Student: The target is a DUF6465 family protein from Anaerostipes: YKEKISSGKYFHNVLCLSEAKGMDINMKIYTEVQFQSHNVLVADVEKTVKEDIKSKGVKLNSLSSLEIYYQPENLSVFYVAKAKDGTSISNDEPLSIE

The starting minibinder is: DDEERRARRIVRRIVRRIKRLVREVRKELPEGSDITVRIKIILDGGGVTLQVTIFDEDGNKLKSEVFEAYSSNYSLFLRLFFEFLSQ

The two are predicted to dock like this:
Amino acid sequence: YKEKISSGKYFHNVLCLSEAKGMDINMKIYTEVQFQSHNVLVADVEKTVKEDIKSKGVKLNSLSSLEIYYQPENLSVFYVAKAKDGTSISNDEPLSIE
Amino acid sequence: DDEERRARRIVRRIVRRIKRLVREVRKELPEGSDITVRIKIILDGGGVTLQVTIFDEDGNKLKSEVFEAYSSNYSLFLRLFFEFLSQ
Repeated sequence: YKEKISSGKYFHNVLCLSEAKGMDINMKIYTEVQFQSHNVLVADVEKTVKEDIKSKGVKLNSLSSLEIYYQPENLSVFYVAKAKDGTSISNDEPLSIE
Repeated sequence: DDEERRARRIVRRIVRRIKRLVREVRKELPEGSDITVRIKIILDGGGVTLQVTIFDEDGNKLKSEVFEAYSSNYSLFLRLFFEFLSQ
């Protein structure tokens, strides 16, 4: 079973970034996902993605959007970032979370 | 489609309960108080357990609550959870 993906990649999970979004300015949300013996902090997923983007020479402030996809079964992360000029940046190989 | 609709209903209910819990805690605090919410999502055998703990700015536990659900598709559950949590 495959989902339709407009960016040309198959993504099964979407992990929303928890950087002080959602409820109000005086609240920080920290989320951890445990699957079997693996515990993954959402903040670590975000950090890993941002580091991969920077490693490609892309400045984070040049992005208009960033979508992050986490697959707990595979400990794998994918992303699709869109730059303000309309181009897309994504990873070809899954990013691993320790 | 029926799977996604069912999952949306389940996830929306859980997120609303979490947001209600946060609002209840806020009522007992001075306006403008900083809080931290820690959510641990445990995925096991089709079961989903969410452990929600709310702390004040000094790290004292104010409230803790556990929510349980079932999901045949963890990836869908997580996607919807963070989608609704961010709204």

Tutor: Nothing here rests on measurement; every structure and outcome is a prediction.

Student: The first mutant changes Leu43 to Phe and Ser75 to Leu. Binder Leu43, in the first strand, touches target Val33 and Pro72 and pairs its backbone with Gln34; binder Ser75, in the second helix, has no steady contact. Is stronger binding predicted?

Tutor: No, predicted binding weakens greatly, and no reliable pose emerges. The ring may crowd the strand pairing, but either mutation could be responsible. The starting design remains our template.

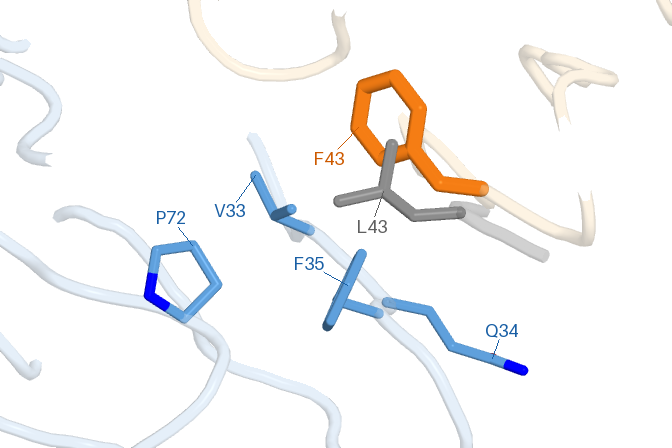
Leu43 to Phe beside target Val33, Gln34, Phe35 and Pro72, with the old side chain gray, the new one orange and target residues blue. In every panel, a dashed line is a polar contact in that particular model; the text follows the consensus of the predictions, so the two can differ.

Student: Binder Ile39, on that strand, rests against target Ile29 and Thr31. Can I order Ile39 to Val without expecting to lose binding?

Tutor: Yes, predicted binding holds steady. Valine loses target Ile29 but keeps Thr31 and the backbone hydrogen bonds to Tyr30 and Glu32, which apparently suffice. The template keeps isoleucine.

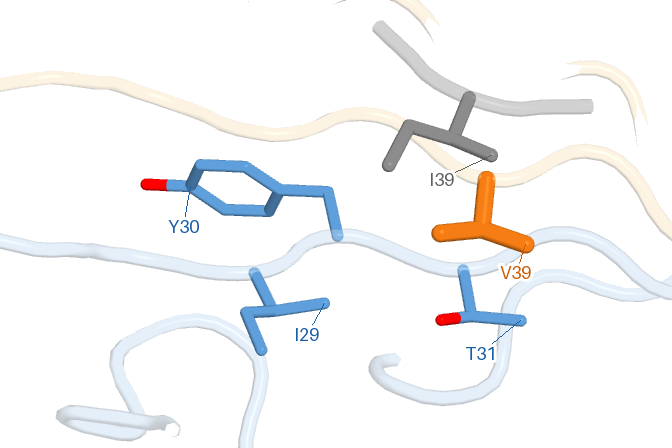
Ile39 to Val beside target Ile29, Tyr30 and Thr31.

Student: Binder Val37 and Ile41 touch target Met27 and Thr31 respectively, and both pair with the target's strand. With Val37 to Trp and Ile41 to Asn, does the modelled mutant hold on as well?

Tutor: No, it is predicted to hold on far less well, with no dependable pose. Tryptophan may be too bulky, or asparagine too polar and poorly suited to a strand.

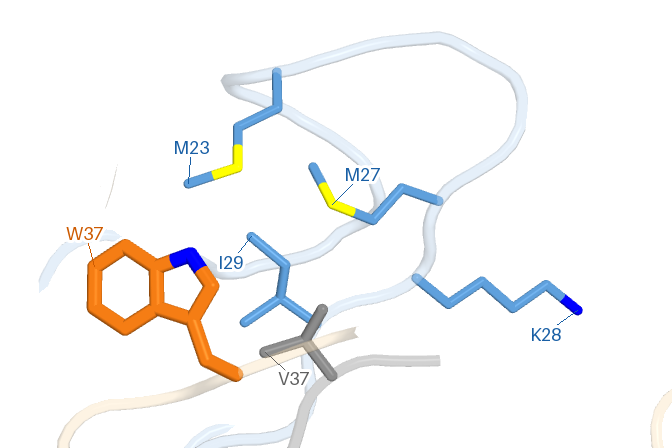
Val37 to Trp, overlaid on the earlier pose, with target Met23, Met27, Lys28 and Ile29.

Student: Binder Arg26, in the first helix, forms a salt bridge with target Asp24 and a hydrogen bond to the backbone of Asn26. Is Arg26 to Ile favorable?

Tutor: Yes, it is predicted to be favorable, and becomes the template. Isoleucine settles against target Met23 and Ile25, suggesting that this patch prefers hydrophobic packing to a salt bridge. The pose shifts: binder Lys19 and Arg23 reach target Leu17, and the lysine bonds to the backbone of target Cys16, while binder Leu85 leaves target Ile29.

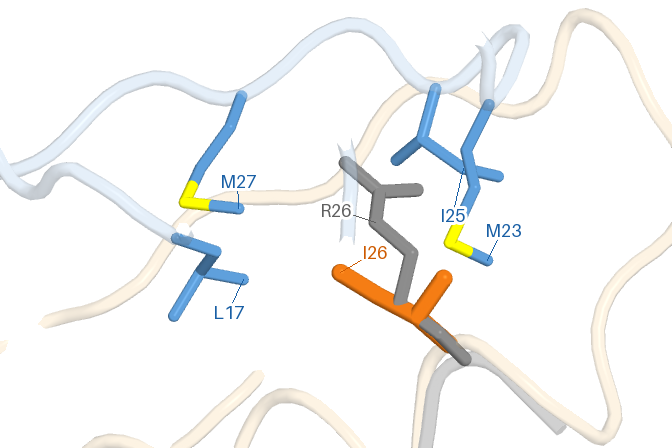
Arg26 to Ile, with the old binder overlaid on the new pose, near target Leu17, Met23, Ile25 and Met27.

Student: Binder Thr36, in the first strand, leans on target Tyr30. Would Thr36 to Glu be expected to mature affinity?

Tutor: No, computed affinity stays flat. Glutamate still meets the ring, which seems to tolerate a charged neighbor. Binder Arg23 loses target Glu19 at no evident cost.

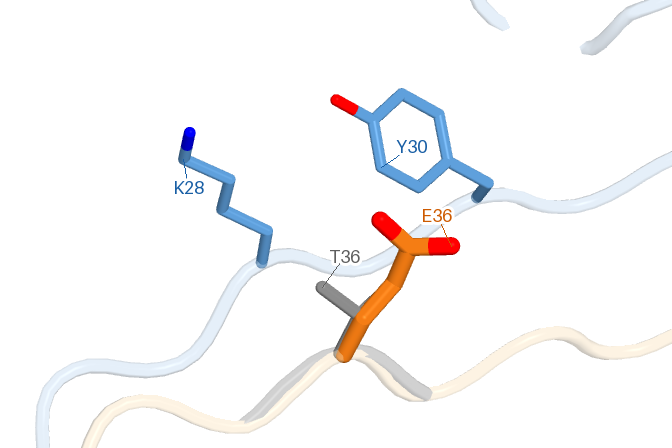
Thr36 to Glu beside target Lys28 and Tyr30.

Student: Does Thr36 to Asp, at that same contact, give stronger predicted binding than the template?

Tutor: No, predicted binding matches the template. The shorter acid also reaches target Tyr30, so exact length seems unimportant. Threonine stays.

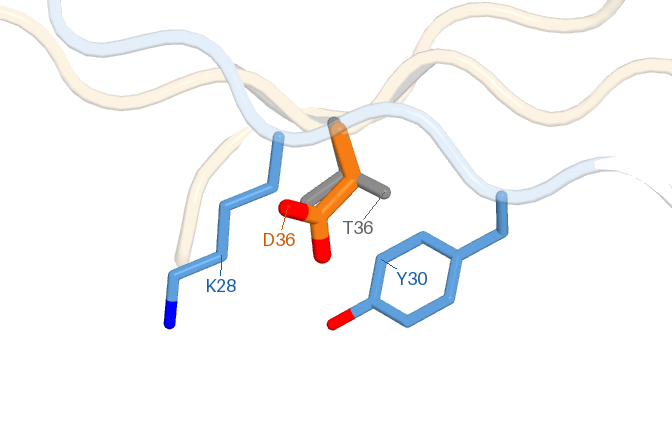
Thr36 to Asp beside target Lys28 and Tyr30.

Student: Binder Leu85, in the second helix, now touches target Leu15 and shares a backbone hydrogen bond with Cys16. Can I order Leu85 to Phe without expecting a loss?

Tutor: Yes, binding is expected to hold steady. Phenylalanine touches target Leu15 and Ile29 but lacks the backbone bond, possibly an even trade. The template is unchanged.

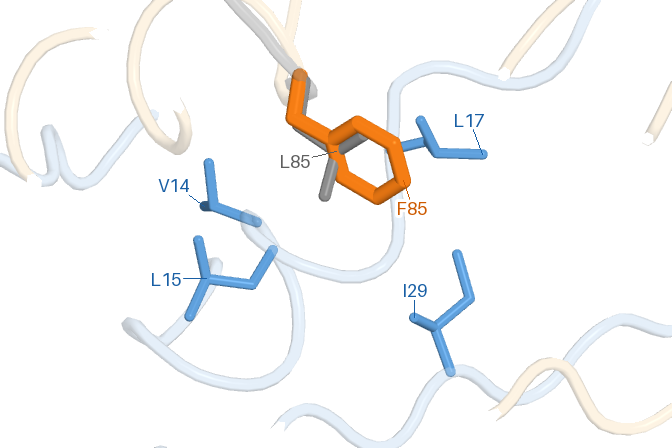
Leu85 to Phe among target Val14, Leu15, Leu17 and Ile29.

Student: Binder Lys19 engages target Cys16 and Leu17, while binder Ile41 sits against target Thr31. With Lys19 to Gly and Ile41 to Arg, is the modelled grip as good?

Tutor: No, the modelled grip is far weaker, and the pose is uncertain. Glycine may loosen the first helix, and arginine may bury a charge. Both mutants with a polar residue at binder position 41 fare badly, though neither isolates it.

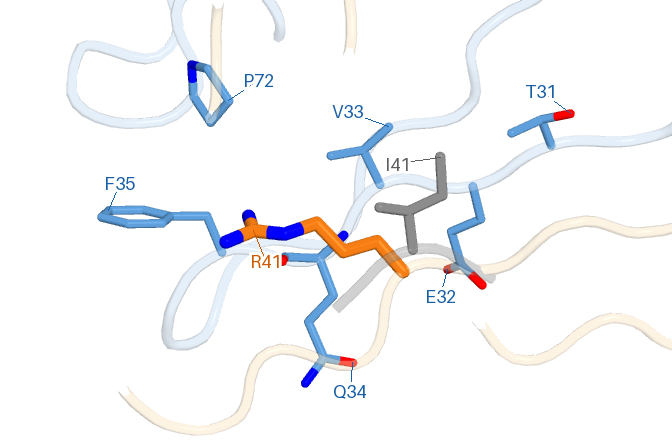
Ile41 to Arg, overlaid on the earlier pose, near target Thr31, Val33, Phe35 and Pro72.

Student: In the binder's second helix, Leu78 nestles against target Val33, Tyr70 and Pro72, while binder Glu83 has no lasting contact. Is Leu78 to Phe with Glu83 to Asp favorable?

Tutor: No, the prediction is unfavorable. Phenylalanine loses target Tyr70, and binder Tyr74, Ser75 and Arg79 lose target Glu73, Tyr70 and Tyr69 respectively. Perhaps the ring nudges the helix away, although aspartate also suits helices less well than glutamate.

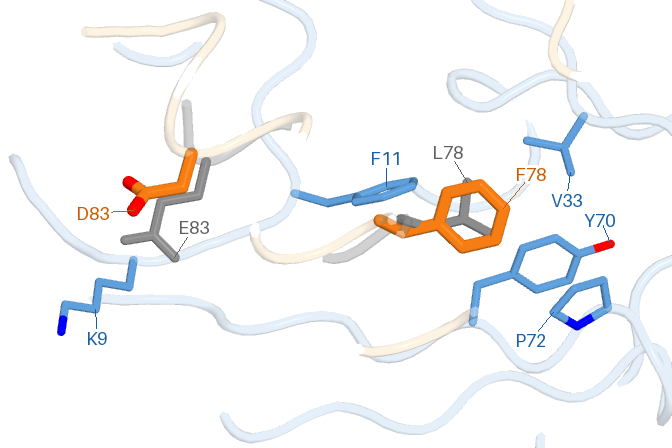
Leu78 to Phe and Glu83 to Asp, with target Lys9, Phe11, Val33, Tyr70 and Pro72.

Student: Binder Pro30, in a loop, just grazes target Ile25. Would Pro30 to Asn mature the predicted affinity?

Tutor: No, predicted affinity stays level. Asparagine remains just as peripheral, which probably explains it. Binder Leu29 gains contact with target Ile25, but the template keeps proline.

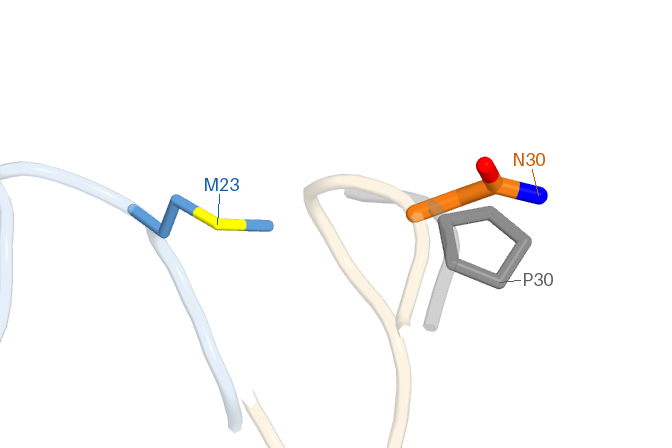
Pro30 to Asn near target Met23.

Student: Binder Ile26 covers target Met23 and Ile25, and binder Leu43 meets target Val33 and Pro72. Do Ile26 to Gln and Leu43 to Val strengthen computed binding?

Tutor: No, computed binding weakens sharply. Glutamine hydrogen-bonds to target Asp24, while valine keeps its backbone pairing but trades target Val33 and Pro72 for Phe35. The pose shifts, and the first helix loses target Cys16 and Leu17. Lost hydrophobic packing at either site could explain the drop.

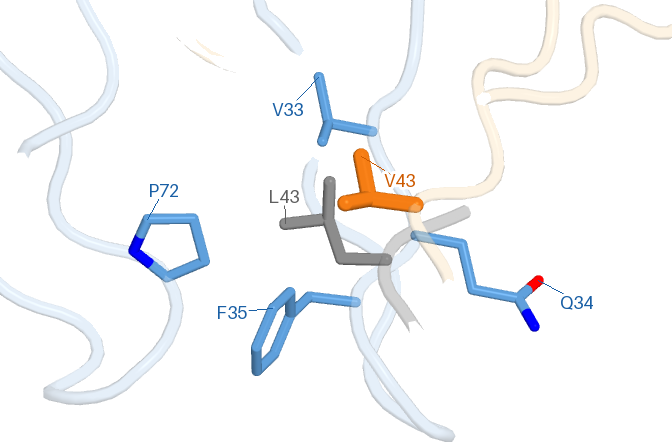
Leu43 to Val beside target Val33, Gln34, Phe35 and Pro72.

Student: In the second helix, binder Arg79 lies against target Tyr69, and binder Ser86 skims target Val14 and Cys16. Can I order Arg79 to Phe with Ser86 to Asn without expecting a loss?

Tutor: Yes, binding is predicted to improve, and both enter the template. Phenylalanine keeps target Tyr69, asparagine brushes His12, Val14 and Cys16, and binder Ile41 gains target Val33. Packing between aromatic rings is a plausible reason, but neither mutation is tested alone.

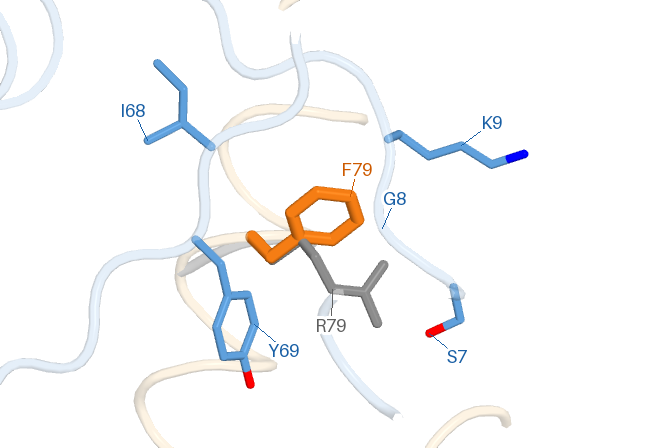
Arg79 to Phe near target Lys9, Ile68 and Tyr69.

Student: Binder Arg23, in the first helix, touches target Leu17, and binder Thr36 still meets target Tyr30. With Arg23 to Tyr and Thr36 to Asp, does the modelled mutant hold on as well?

Tutor: Yes, and even better by prediction, so it becomes the template. Tyrosine spreads across target Leu17, Glu19 and Met23, aspartate keeps Tyr30, and the binder's loop gains contacts with target Asp24 and Ile25. Since Thr36 to Asp alone is neutral on an earlier template, the broad tyrosine ring probably supplies the gain.

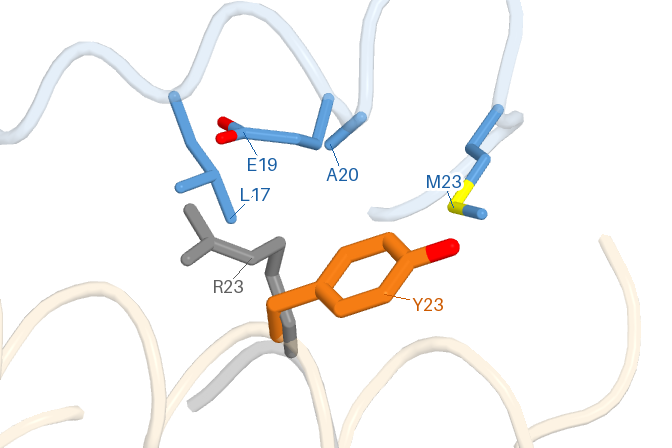
Arg23 to Tyr among target Leu17, Glu19, Ala20 and Met23.

Student: Binder Asp36 rests on target Tyr30, and the binder's terminal Gln87 lightly touches target Lys2 and Cys16. Is Asp36 to Ser with Gln87 to Tyr favorable?

Tutor: No, it is computed to be unfavorable. Serine retains target Tyr30, and tyrosine only grazes Cys16. Such small contact changes do not explain the decline.

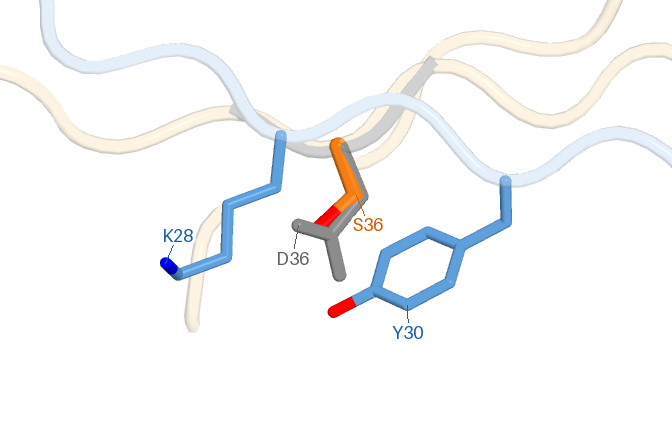
Asp36 to Ser beside target Lys28 and Tyr30.

Student: Binder Asp1 has no steady partner, while Val22, in its first helix, touches target Met27. Would Asp1 to Asn with Val22 to Ile be expected to mature affinity?

Tutor: No, the pair erodes predicted affinity. Isoleucine adds target Leu15 and Leu17, but binder Tyr23, Leu29 and Ser75 lose target Leu17, Ile25 and Gln71 respectively. The extra bulk may displace useful packing, though the terminal mutation cannot be excluded.

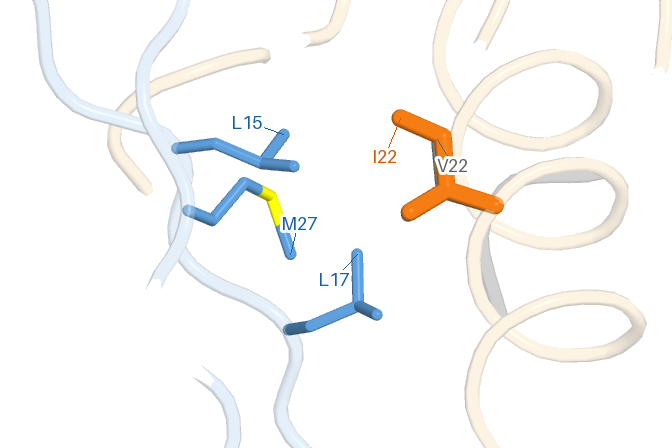
Val22 to Ile among target Leu15, Leu17 and Met27.

Student: Binder Leu78 still fits against target Val33, Tyr70 and Pro72, and binder Glu83 remains unengaged. Do Leu78 to Tyr and Glu83 to Gln bring stronger predicted binding?

Tutor: No, predicted binding is much weaker. Tyrosine keeps only target Val33, binder Leu43 loses target Pro72, and loop contacts also go. Both aromatic replacements suggest a site sized for leucine, though each comes with a mutation at binder position 83.

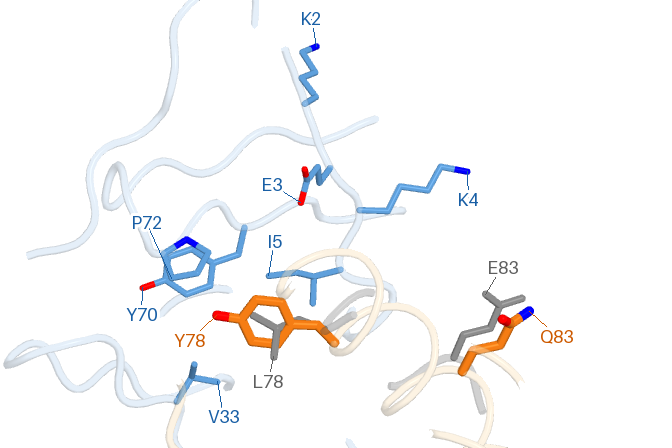
Leu78 to Tyr and Glu83 to Gln, with target residues including Lys2, Val33, Tyr70 and Pro72.

Student: Binder Phe55, in the second strand, makes no consistent target contact. Can I order Phe55 to Tyr without expecting a loss?

Tutor: Yes, computed binding holds steady. Tyrosine also stays off the interface, so its hydroxyl presumably adds nothing. The template stands.

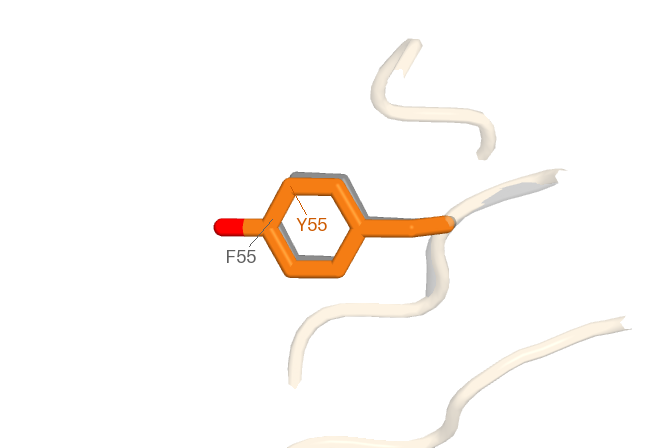
Phe55 to Tyr, with no target residue close enough to draw.

Student: Binder Asp2, at the start of the first helix, likewise lacks a target partner. With Asp2 to Pro and Phe55 to Tyr, is the modelled hold as good?

Tutor: Yes, it is predicted to hold just as well. Neither residue engages the target, and proline is often tolerated where a helix begins. Neither mutation is kept.

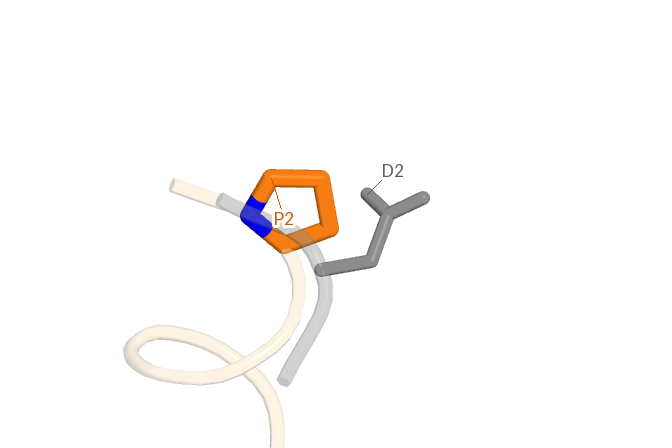
Asp2 to Pro, with no target residue close enough to draw.

Student: Which design comes out best overall?

Tutor: The one carrying Arg23 to Tyr, Arg26 to Ile, Thr36 to Asp, Arg79 to Phe and Ser86 to Asn. It has a confidently modelled interface and is predicted to bind far better than the start: DDEERRARRIVRRIVRRIKRLVYEVIKELPEGSDIDVRIKIILDGGGVTLQVTIFDEDGNKLKSEVFEAYSSNYSLFLFLFFEFLNQ

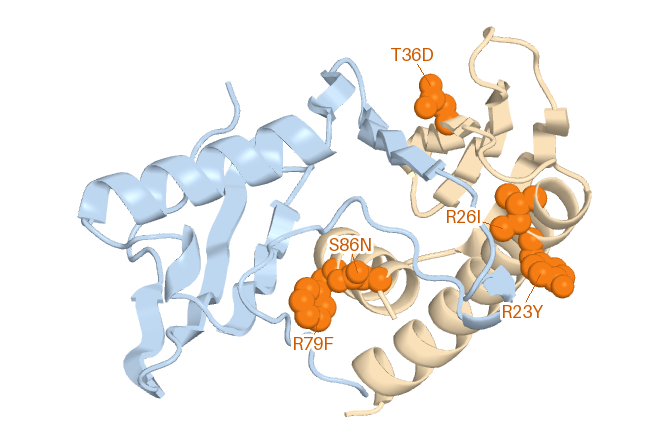
The final complex, with the target pale blue, the binder pale orange and side chains that differ from the start as orange spheres.

Student: What does this target want from a binder?

Tutor: The predictions favor a binder strand, residues 35 to 43, paired backbone to backbone with target Asn26 through Gln34. Binder Val37, Ile41 and Leu43 supply aliphatic packing, position 39 accepts isoleucine or valine, and position 36 accepts threonine or either acid.

In the first helix, they favor a compact Val22, an aromatic Tyr23 and a hydrophobic Ile26, together covering target Leu17, Met23, Ile25 and Met27. In the second, they favor binder Leu78 against target Val33, Tyr70 and Pro72, and binder Phe79 on target Tyr69, accompanied by binder Asn86.

They argue against rings at binder positions 37, 43 and 78, polar residues at 26 and 41, a shorter side chain at 43 and extra bulk at 22, though most of these warnings come from paired mutations.